# Side-chain swaps in a minibinder against a GntR-family regulator

The starting design is a 79-residue, three-helix minibinder that lays its second and third helices against a largely helical surface of a GntR-family transcriptional regulator from Actinomycetes. All structures and binding effects described here are computed, not measured.

Target sequence: MMEAEWGPGDLRPRSVAGEVAILLEREIRSGRFGPGERLPSERELATRLGVSRTSVRDAMQELTLKGLIDRRPGRGTVVVEHASPLEESLLSTMGAPERSLREVTDLRRAIEAAVAERAALRATKTDLASLAACLDRAHDRLPADESLRLDEEFHLLVARATQNPLLVTLVETTAEWLVDVRRRSHLTRAGRRASIAGHRDVLDAIAAGDTAAARLAMVAHVAEISQVIRAQGH

Starting binder: DDDLEALKREFRELISYVRRRANSSNPRFRELLEVFEEIYEELEELRRRGAGDRSSSRFFEKFIALMLRFLQFFKEELQ

Co-folded model of the target and the binder:
């Protein structure tokens, strides 16, 4: 008897709303619903998919938070257009590396500290075990890409420890905005070491149930990562 | 005064509207609104401090736009 390969998504329970969200996201990304196109109504989707209108509405809330769909007055729900203002804004900042690091650091601090605080309030023993197991796999001699994946997993697990799926979606959605800075912090052993140390401090505060300490530990972690990147000549 | 100031005004108006009308039985949604407001206040304060450096936070604008899209969607569900 062999054990299945494991990852965070492999263990995730799937609600009907979650399944609807995955299906619609796939249809959007494949281009079956193109940028600017109107989605069928909640009623029509519920009928087509054989699910409740409530499940479709919940799926739509998730897709909206992910930035994949938008509501327009008089038009209903439409797919967000390709090459959005989001992408154009990112491209416009690429020529100013120091400015980009500061902006990403500010956003990361604001989001991750608020999430860590709430994780400390509601983390279960299972959440703490998952965080500890994730951190135990990290070490400063890992390949940079593997170290980065463990970093992303750790922050996702912190969001899951809040017991609020909307906060998980927020972290998942904004993570794409932050990847370049996270990748840079994992290019050196000093960066990987700083990441591991910061995550241990965050985990300890969450395990203690200390909301103020968890917030501060995450703020300190993000600040230390920024300092390590600056020391690399950025 | 510019597009960012318009977004900020729209955010303040819409989040106030949604909070007054939010179903009190959905604590996860209310927590998301609290988090939105906390992030907004922190990023606005940091942006304000950086004004002399010609700083503008493109991610602040993106975050406000995301929040507005979500809040507008929810506002229409309330009606």
């Amino acid at each position: 008897m062999m054990e299945a390969e494991w990852g965070p998504g492999d263990l995730r329970p799937r609600s009907v709303a979650g399944e609807v969200a995955i299906l619609l996201e796939r249809e959007i990304r494949s281009g079956r619903f193109g940028p600017g196109e109107r989605l069928p109504s909640e009623r029509e989707l519920a009928t087509r998919l054989g699910v409740s209108r409530t499940s479709v509405r919940d799926a739509m809330q998730e897709l909206t938070l992910k930035g994949l769909i938008d509501r327009r007055p008089g038009r209903g729900t439409v797919v967000v257009e390709h090459a959005s203002p989001l992408e154009e804004s990112l491209l416009s900042t690429m020529g100013a590396p120091e400015r980009s690091l500061r902006e990403v650091t500010d956003l990361r601090r604001a989001i991750e500290a608020a999430v860590a605080e709430r994780a400390a309030l509601r983390a279960t023993k299972t959440d703490l075990a998952s965080l500890a197991a994730c951190l135990d796999r990290a070490h400063d001699r890992l390949p940079a890409d593997e170290s980065l994946r463990l970093d992303e997993e750790f922050h996702l697990l912190v969001a899951r420890a809040t017991q609020n799926p909307l906060l998980v979606t927020l972290v998942e959605t904004t993570a794409e905005w932050l990847v370049d800075v996270r990748r840079r912090s994992h290019l050196t052993r000093a960066g990987r070491r700083a990441s591991i140390a910061g995550h241990r401090d965050v985990l300890d505060a969450i395990a203690a149930g200390d909301t103020a300490a968890a917030r501060l530990a995450m703020v300190a972690h993000v600040a230390e990562i920024s300092q390590v990147i600056r020391a690399q000549g950025h | 005064d510019d597009d960012l100031e318009a977004l900020k005004r729209e955010f303040r108006e819409l989040i106030s509207y949604v909070r007054r009308r939010a179903n009190s039985s959905n604590p996860r949604f209310r927590e998301l609104l609290e988090v939105f407001e906390e992030i907004y206040e922190e990023l606005e304060e940091l942006r304000r401090r950086g004004a002399g450096d010609r700083s503008s936070s493109r991610f602040f604008e993106k975050f406000i736009a995301l929040m507005l899209r979500f809040l507008q969607f929810f506002k229409e569900e309330l009606q």

Binder helix 2 runs from target N164 past R118 to D106, and helix 3 returns past target W177 toward R71. Each variant is built on the running best, initially the starting design. Residues belong to the binder unless marked as the target's.

## 1. E38R and E77R

E38 forms salt bridges with target R118 and R215, close to target E117, while E77 pairs with target R71. The predicted outcome of reversing both charges is a large loss of binding. R38 pairs with target E117 but crowds the like-charged R215, and R77 finds no lasting partner. Both sites probably prefer acids, though the swaps cannot be separated.

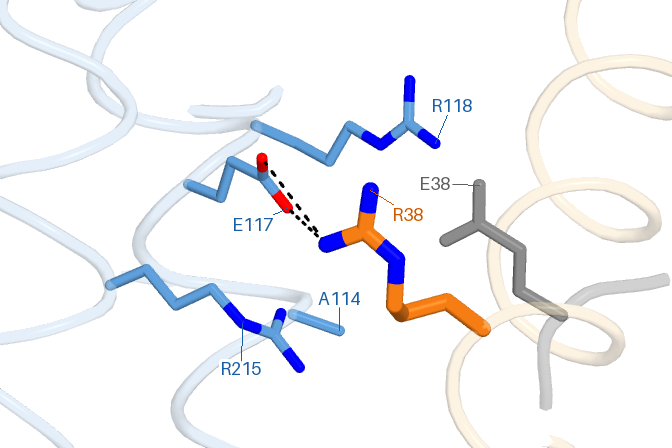
E38R beside target E117, R118 and R215, with the old side chain gray, the new one orange and target residues blue. Dashes in these pictures mark polar contacts in a single prediction; the description keeps to bonds found in a majority of the models.

## 2. E38Q, R58Q and E77A

This variant neutralizes the same acids and replaces R58, which rests on target T93. Compared with the running best, it produces looser predicted binding. Q38 hydrogen-bonds to target E117 and R118, while Q58 and A77 make no stable contact. Hydrogen bonds may be a poor substitute for the lost salt bridges.

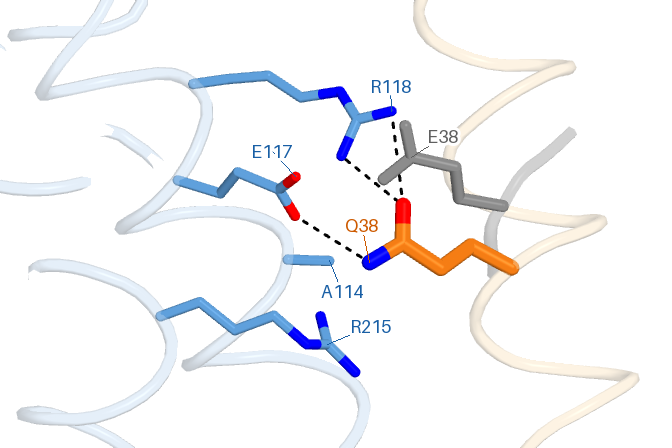
E38Q with target E117, R118 and R215.

## 3. D53P and R54F

Neither loop residue D53 nor R54, at the start of helix 3, holds a contact with the target. The swaps are predicted to leave binding unchanged. P53 stays clear and F54 only grazes target E103, so the ring apparently finds little to bury against.

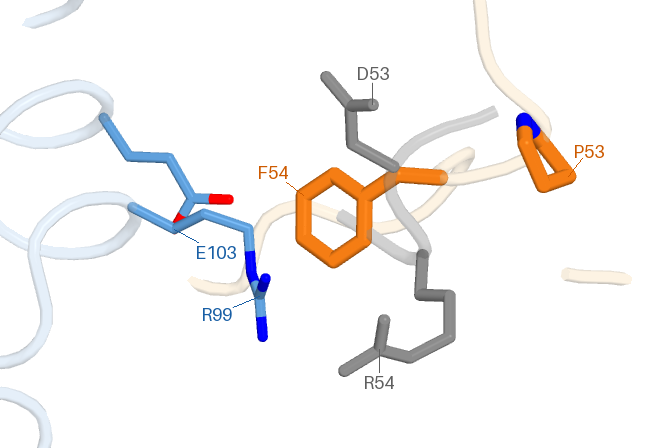
R54F and D53P near target R99 and E103.

## 4. R28T, E31P and V35M

On helix 2, R28 hydrogen-bonds to target Q163 and N164, E31 to N164 while pairing with target R118 and R122, and V35 lies against target R118 and L167. The swaps severely compromise predicted affinity. No reliable bound arrangement emerges, so new contacts cannot be read. A helix-disrupting proline in place of a well-connected acid is a plausible, unproven cause.

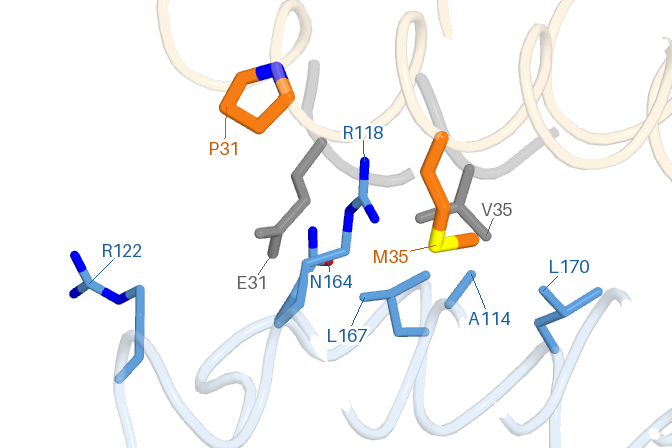
V35M and E31P among target R118, R122, N164 and L167.

## 5. Q72K, F73Y and E76R

Near the end of helix 3, Q72 has no regular partner, F73 rests on target Q61 and T64, and E76 brushes target R71. The predicted outcome is a gain in binding, and this variant becomes the running best. K72 pairs with target E87 and hydrogen-bonds to the target H82 backbone. Y73 stays on target T64, and R76 pairs with target D70 despite the nearby target R72. Reaching these acids may help, but no swap earns the credit alone.

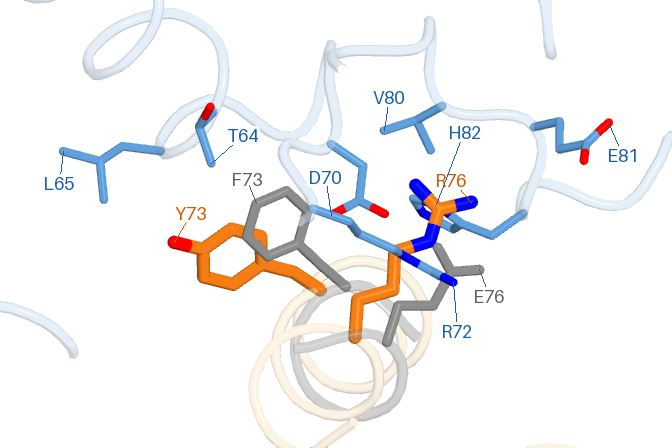
F73Y and E76R near target T64, L65, D70 and R72, with the old binder laid onto the new pose.

## 6. R28L and F59L

R28 now touches target N164 and P165, and F59 sits among target E98, E103, V104, L107 and W177. Against the running best, the pair produces tighter predicted binding and is carried forward. L28 keeps the backbone hydrogen bond to target N164. L59 occupies much the same pocket, and its backbone and that of R58 now hydrogen-bond to target E103. Leucine may let helix 3 seat better, although the salt bridges from E31 to target R118 and K72 to target E87 disappear.

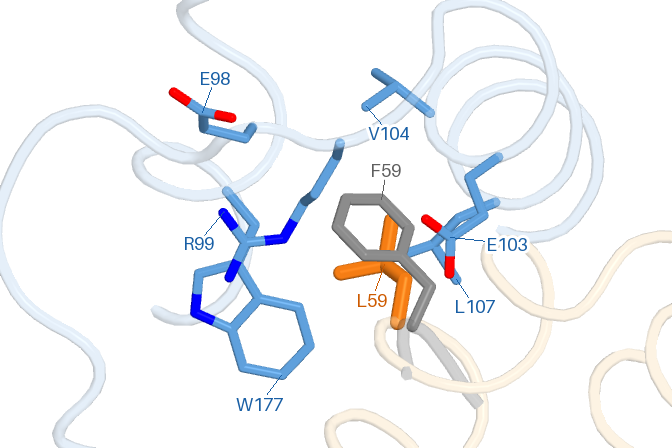
F59L among target R99, E103, V104, L107 and W177.

## 7. L28Y and R76E

L28 contacts target N164, and R76 pairs with target D70. These swaps are predicted to leave binding essentially as it is. Y28 spreads onto target P165 and L166, E76 is unpaired, and E31 regains target R118. Either the changes offset one another or the bridge to target D70 matters little.

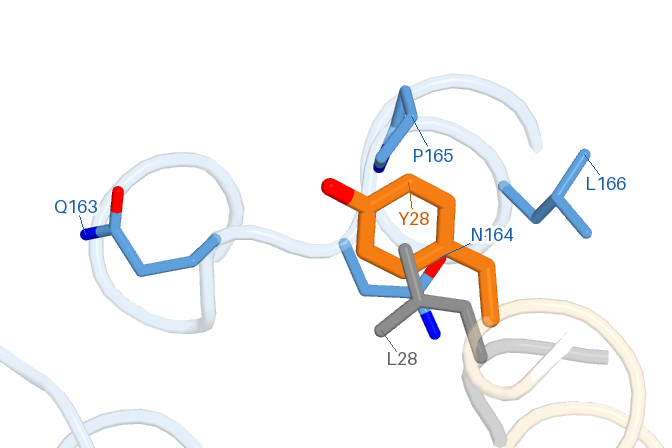
L28Y beside target N164, P165 and L166.

## 8. L59Q and K62S

L59 fills the pocket by target V104 and L107, while K62 lies across target L90, L91 and W177. The swaps compromise predicted affinity. Q59 contacts only target E103, and S62 hydrogen-bonds to the target L90 backbone and touches target M94. Both leave target W177, suggesting that these polar replacements give up useful nonpolar packing.

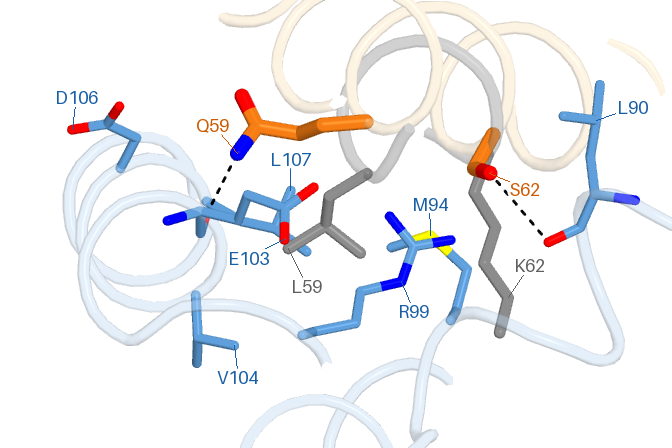
L59Q and K62S near target L90, M94, E103 and L107.

## 9. D3L, N26H and F60Y

D3 in helix 1, N26 in a loop and F60 in helix 3 all lack persistent target contacts. The predicted outcome is no real change in binding. Only L3 reaches the target, at L86, a contact probably too peripheral to matter.

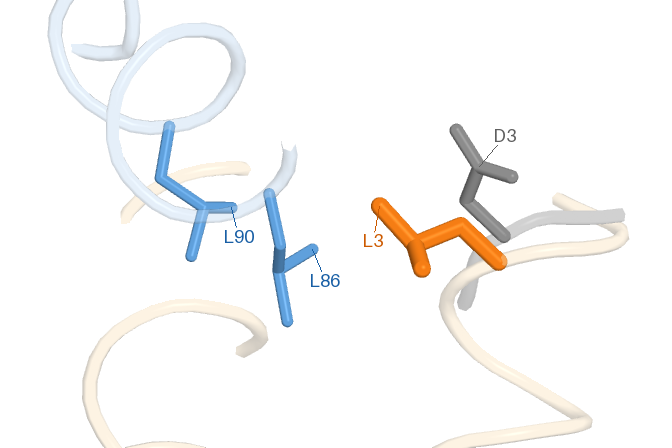
D3L with target L86 and L90.

## 10. D53E, E61L and F63A

D53 now pairs with target R102, E61 skims target L90, and F63 nestles among target L107, I111, L170, T174 and W177. Compared with the running best, the variant produces equivalent predicted binding. E53 keeps the salt bridge and L61 settles on target L90, but A63 scarcely reaches its pocket. L61 may compensate, or the ring may matter less than its contacts suggest.

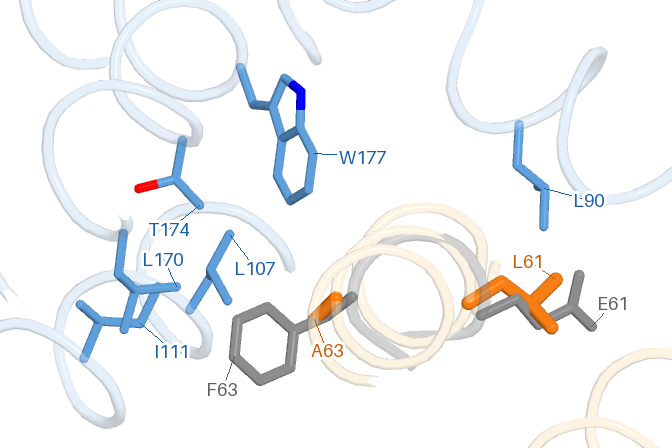
F63A and E61L near target L90, L107, L170 and W177.

## 11. L28K, S56V and F63M

L28 touches target N164, S56 lightly meets target E103, and F63 occupies its nonpolar pocket. The swaps are predicted to leave binding unchanged. K28 retains the backbone hydrogen bond, which needs no particular side chain, and V56 makes no lasting contact. M63 keeps only target L107 and I111, again suggesting that the ring is dispensable.

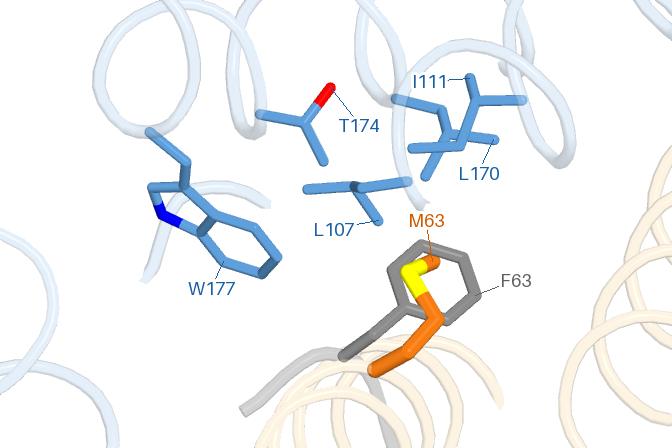
F63M among target L107, I111, L170, T174 and W177.

## 12. S57T and E77M

S57 and E77 make only glancing contact with target E103 and R71, respectively. The swaps compromise predicted affinity. Neither new residue engages the target, L43 leaves target D106 and L107, and R58 loses its backbone hydrogen bond. The local contacts do not explain this, though every variant replacing E77 has fared worse.

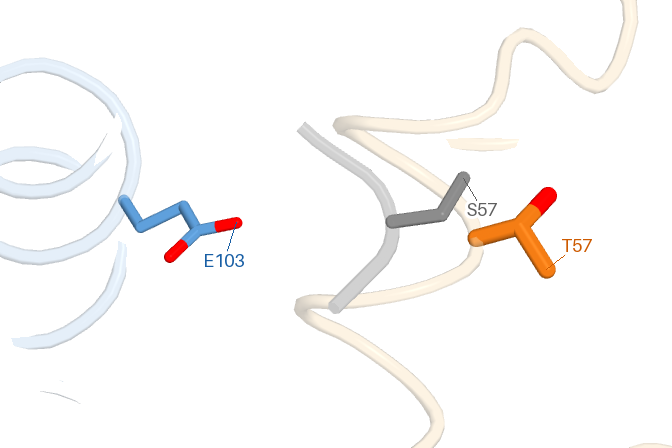
S57T beside target E103.

## 13. G50P and S55R

Loop residue G50 just reaches target R102, and S55 just reaches target E103. The predicted outcome is no real change in binding. Neither P50 nor R55 holds a contact, consistent with a tolerant interface edge.

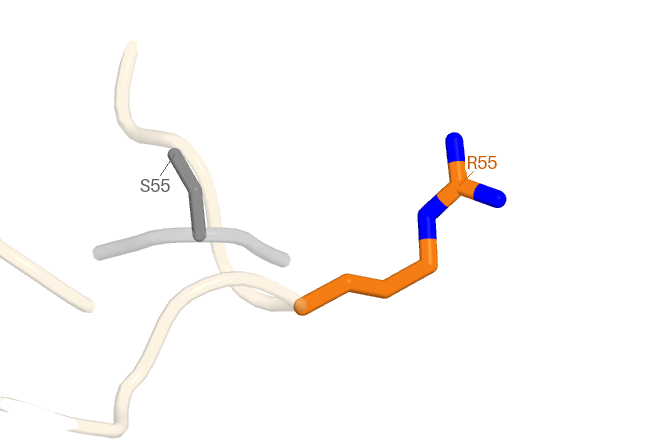
S55R with the old binder laid onto the new pose and no target residue close enough to draw.

## 14. A65L, L66G and R76M

A65 sits against target L90 and L91, L66 against target T173 and W177, and R76 pairs with target D70. Relative to the running best, the swaps produce looser predicted binding. The binder shifts: L65 and the G66 backbone meet target T93, M76 is unengaged, and F36 leaves target L170. Added bulk beside a helix-weakening glycine probably spoils the fit, since losing R76 was tolerated in variant 7.

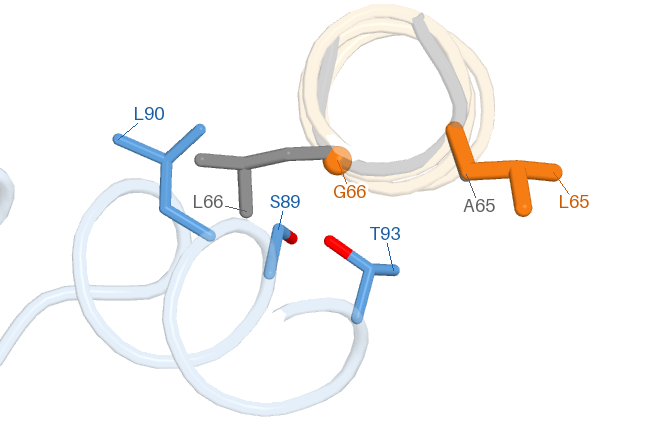
L66G and A65L near target S89, L90 and T93, with the old binder laid onto the new pose.

## 15. L59I and K62E

L59 contacts the pocket around target L107, and K62 covers target L90, L91 and W177 near the like-charged target R99. The pair is predicted to leave binding unchanged. I59 retains target E103 and L107, while E62 stays on target W177 and pairs with target R99. Unlike variant 8, this keeps some nonpolar packing, and the new salt bridge may offset what is lost.

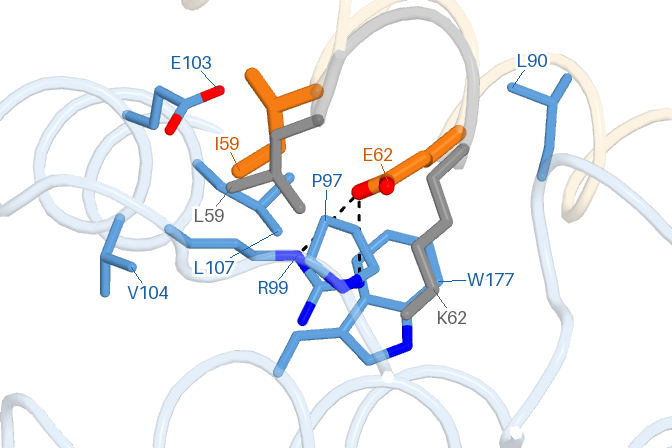
L59I and K62E among target R99, E103, L107 and W177.

## 16. E31K and Y73W

E31 engages target R118, R122 and N164, while Y73 hydrogen-bonds to target Q61 and rests on target T64 and L65. The swaps severely compromise predicted affinity, and the binder cannot be placed with confidence. Lysine facing arginines is a likely cause, fitting the earlier loss with E31P, but the bulkier tryptophan may contribute.

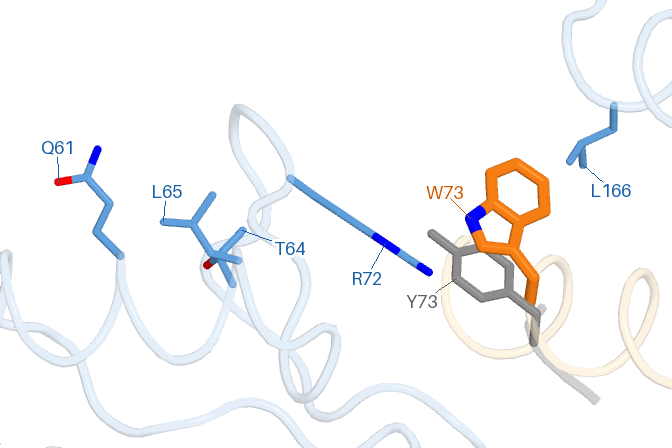
Y73W near target Q61, T64 and L65.

## What the target wants from a binder

The overall best is variant 6, carrying R28L, F59L, Q72K, F73Y and E76R. It is predicted to bind far better than the start, with a confidently modelled interface.

Final binder: DDDLEALKREFRELISYVRRRANSSNPLFRELLEVFEEIYEELEELRRRGAGDRSSSRLFEKFIALMLRFLKYFKRELQ

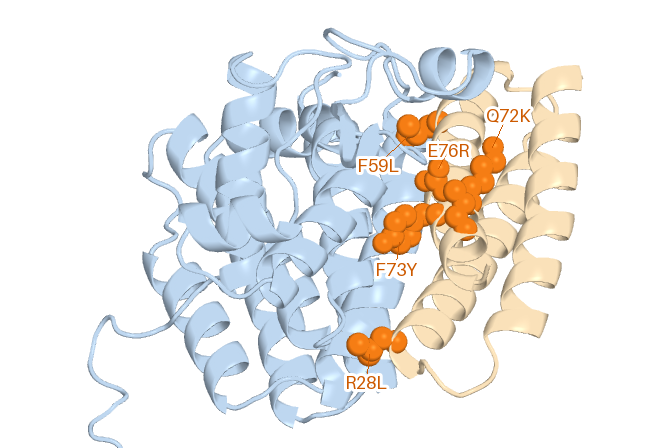
The final complex, with the target pale blue, the binder pale orange and side chains changed from the start as orange spheres.

Although no swap was tested alone, the predictions favor acids on helix 2 facing the target's arginines, especially E31 and E38, with the untested E34 and E42 alongside. They favor leucine or isoleucine at 59 near target L107, and a side chain at 62 long enough to reach target W177. Small A65 beside L66 appears to suit the target L90 and W177 surface. F36, I39, L43 and F70 add nonpolar contact but were never varied. The best design ends helix 3 with K72, Y73, R76 and E77, although R76 appears replaceable.

Positions 28 and 63 and the region around the second loop tolerate several substitutions. The predictions argue against removing or reversing the charges at 31, 38 and 77, placing proline or glycine within the contacting helices, and pairing glutamine at 59 with serine at 62.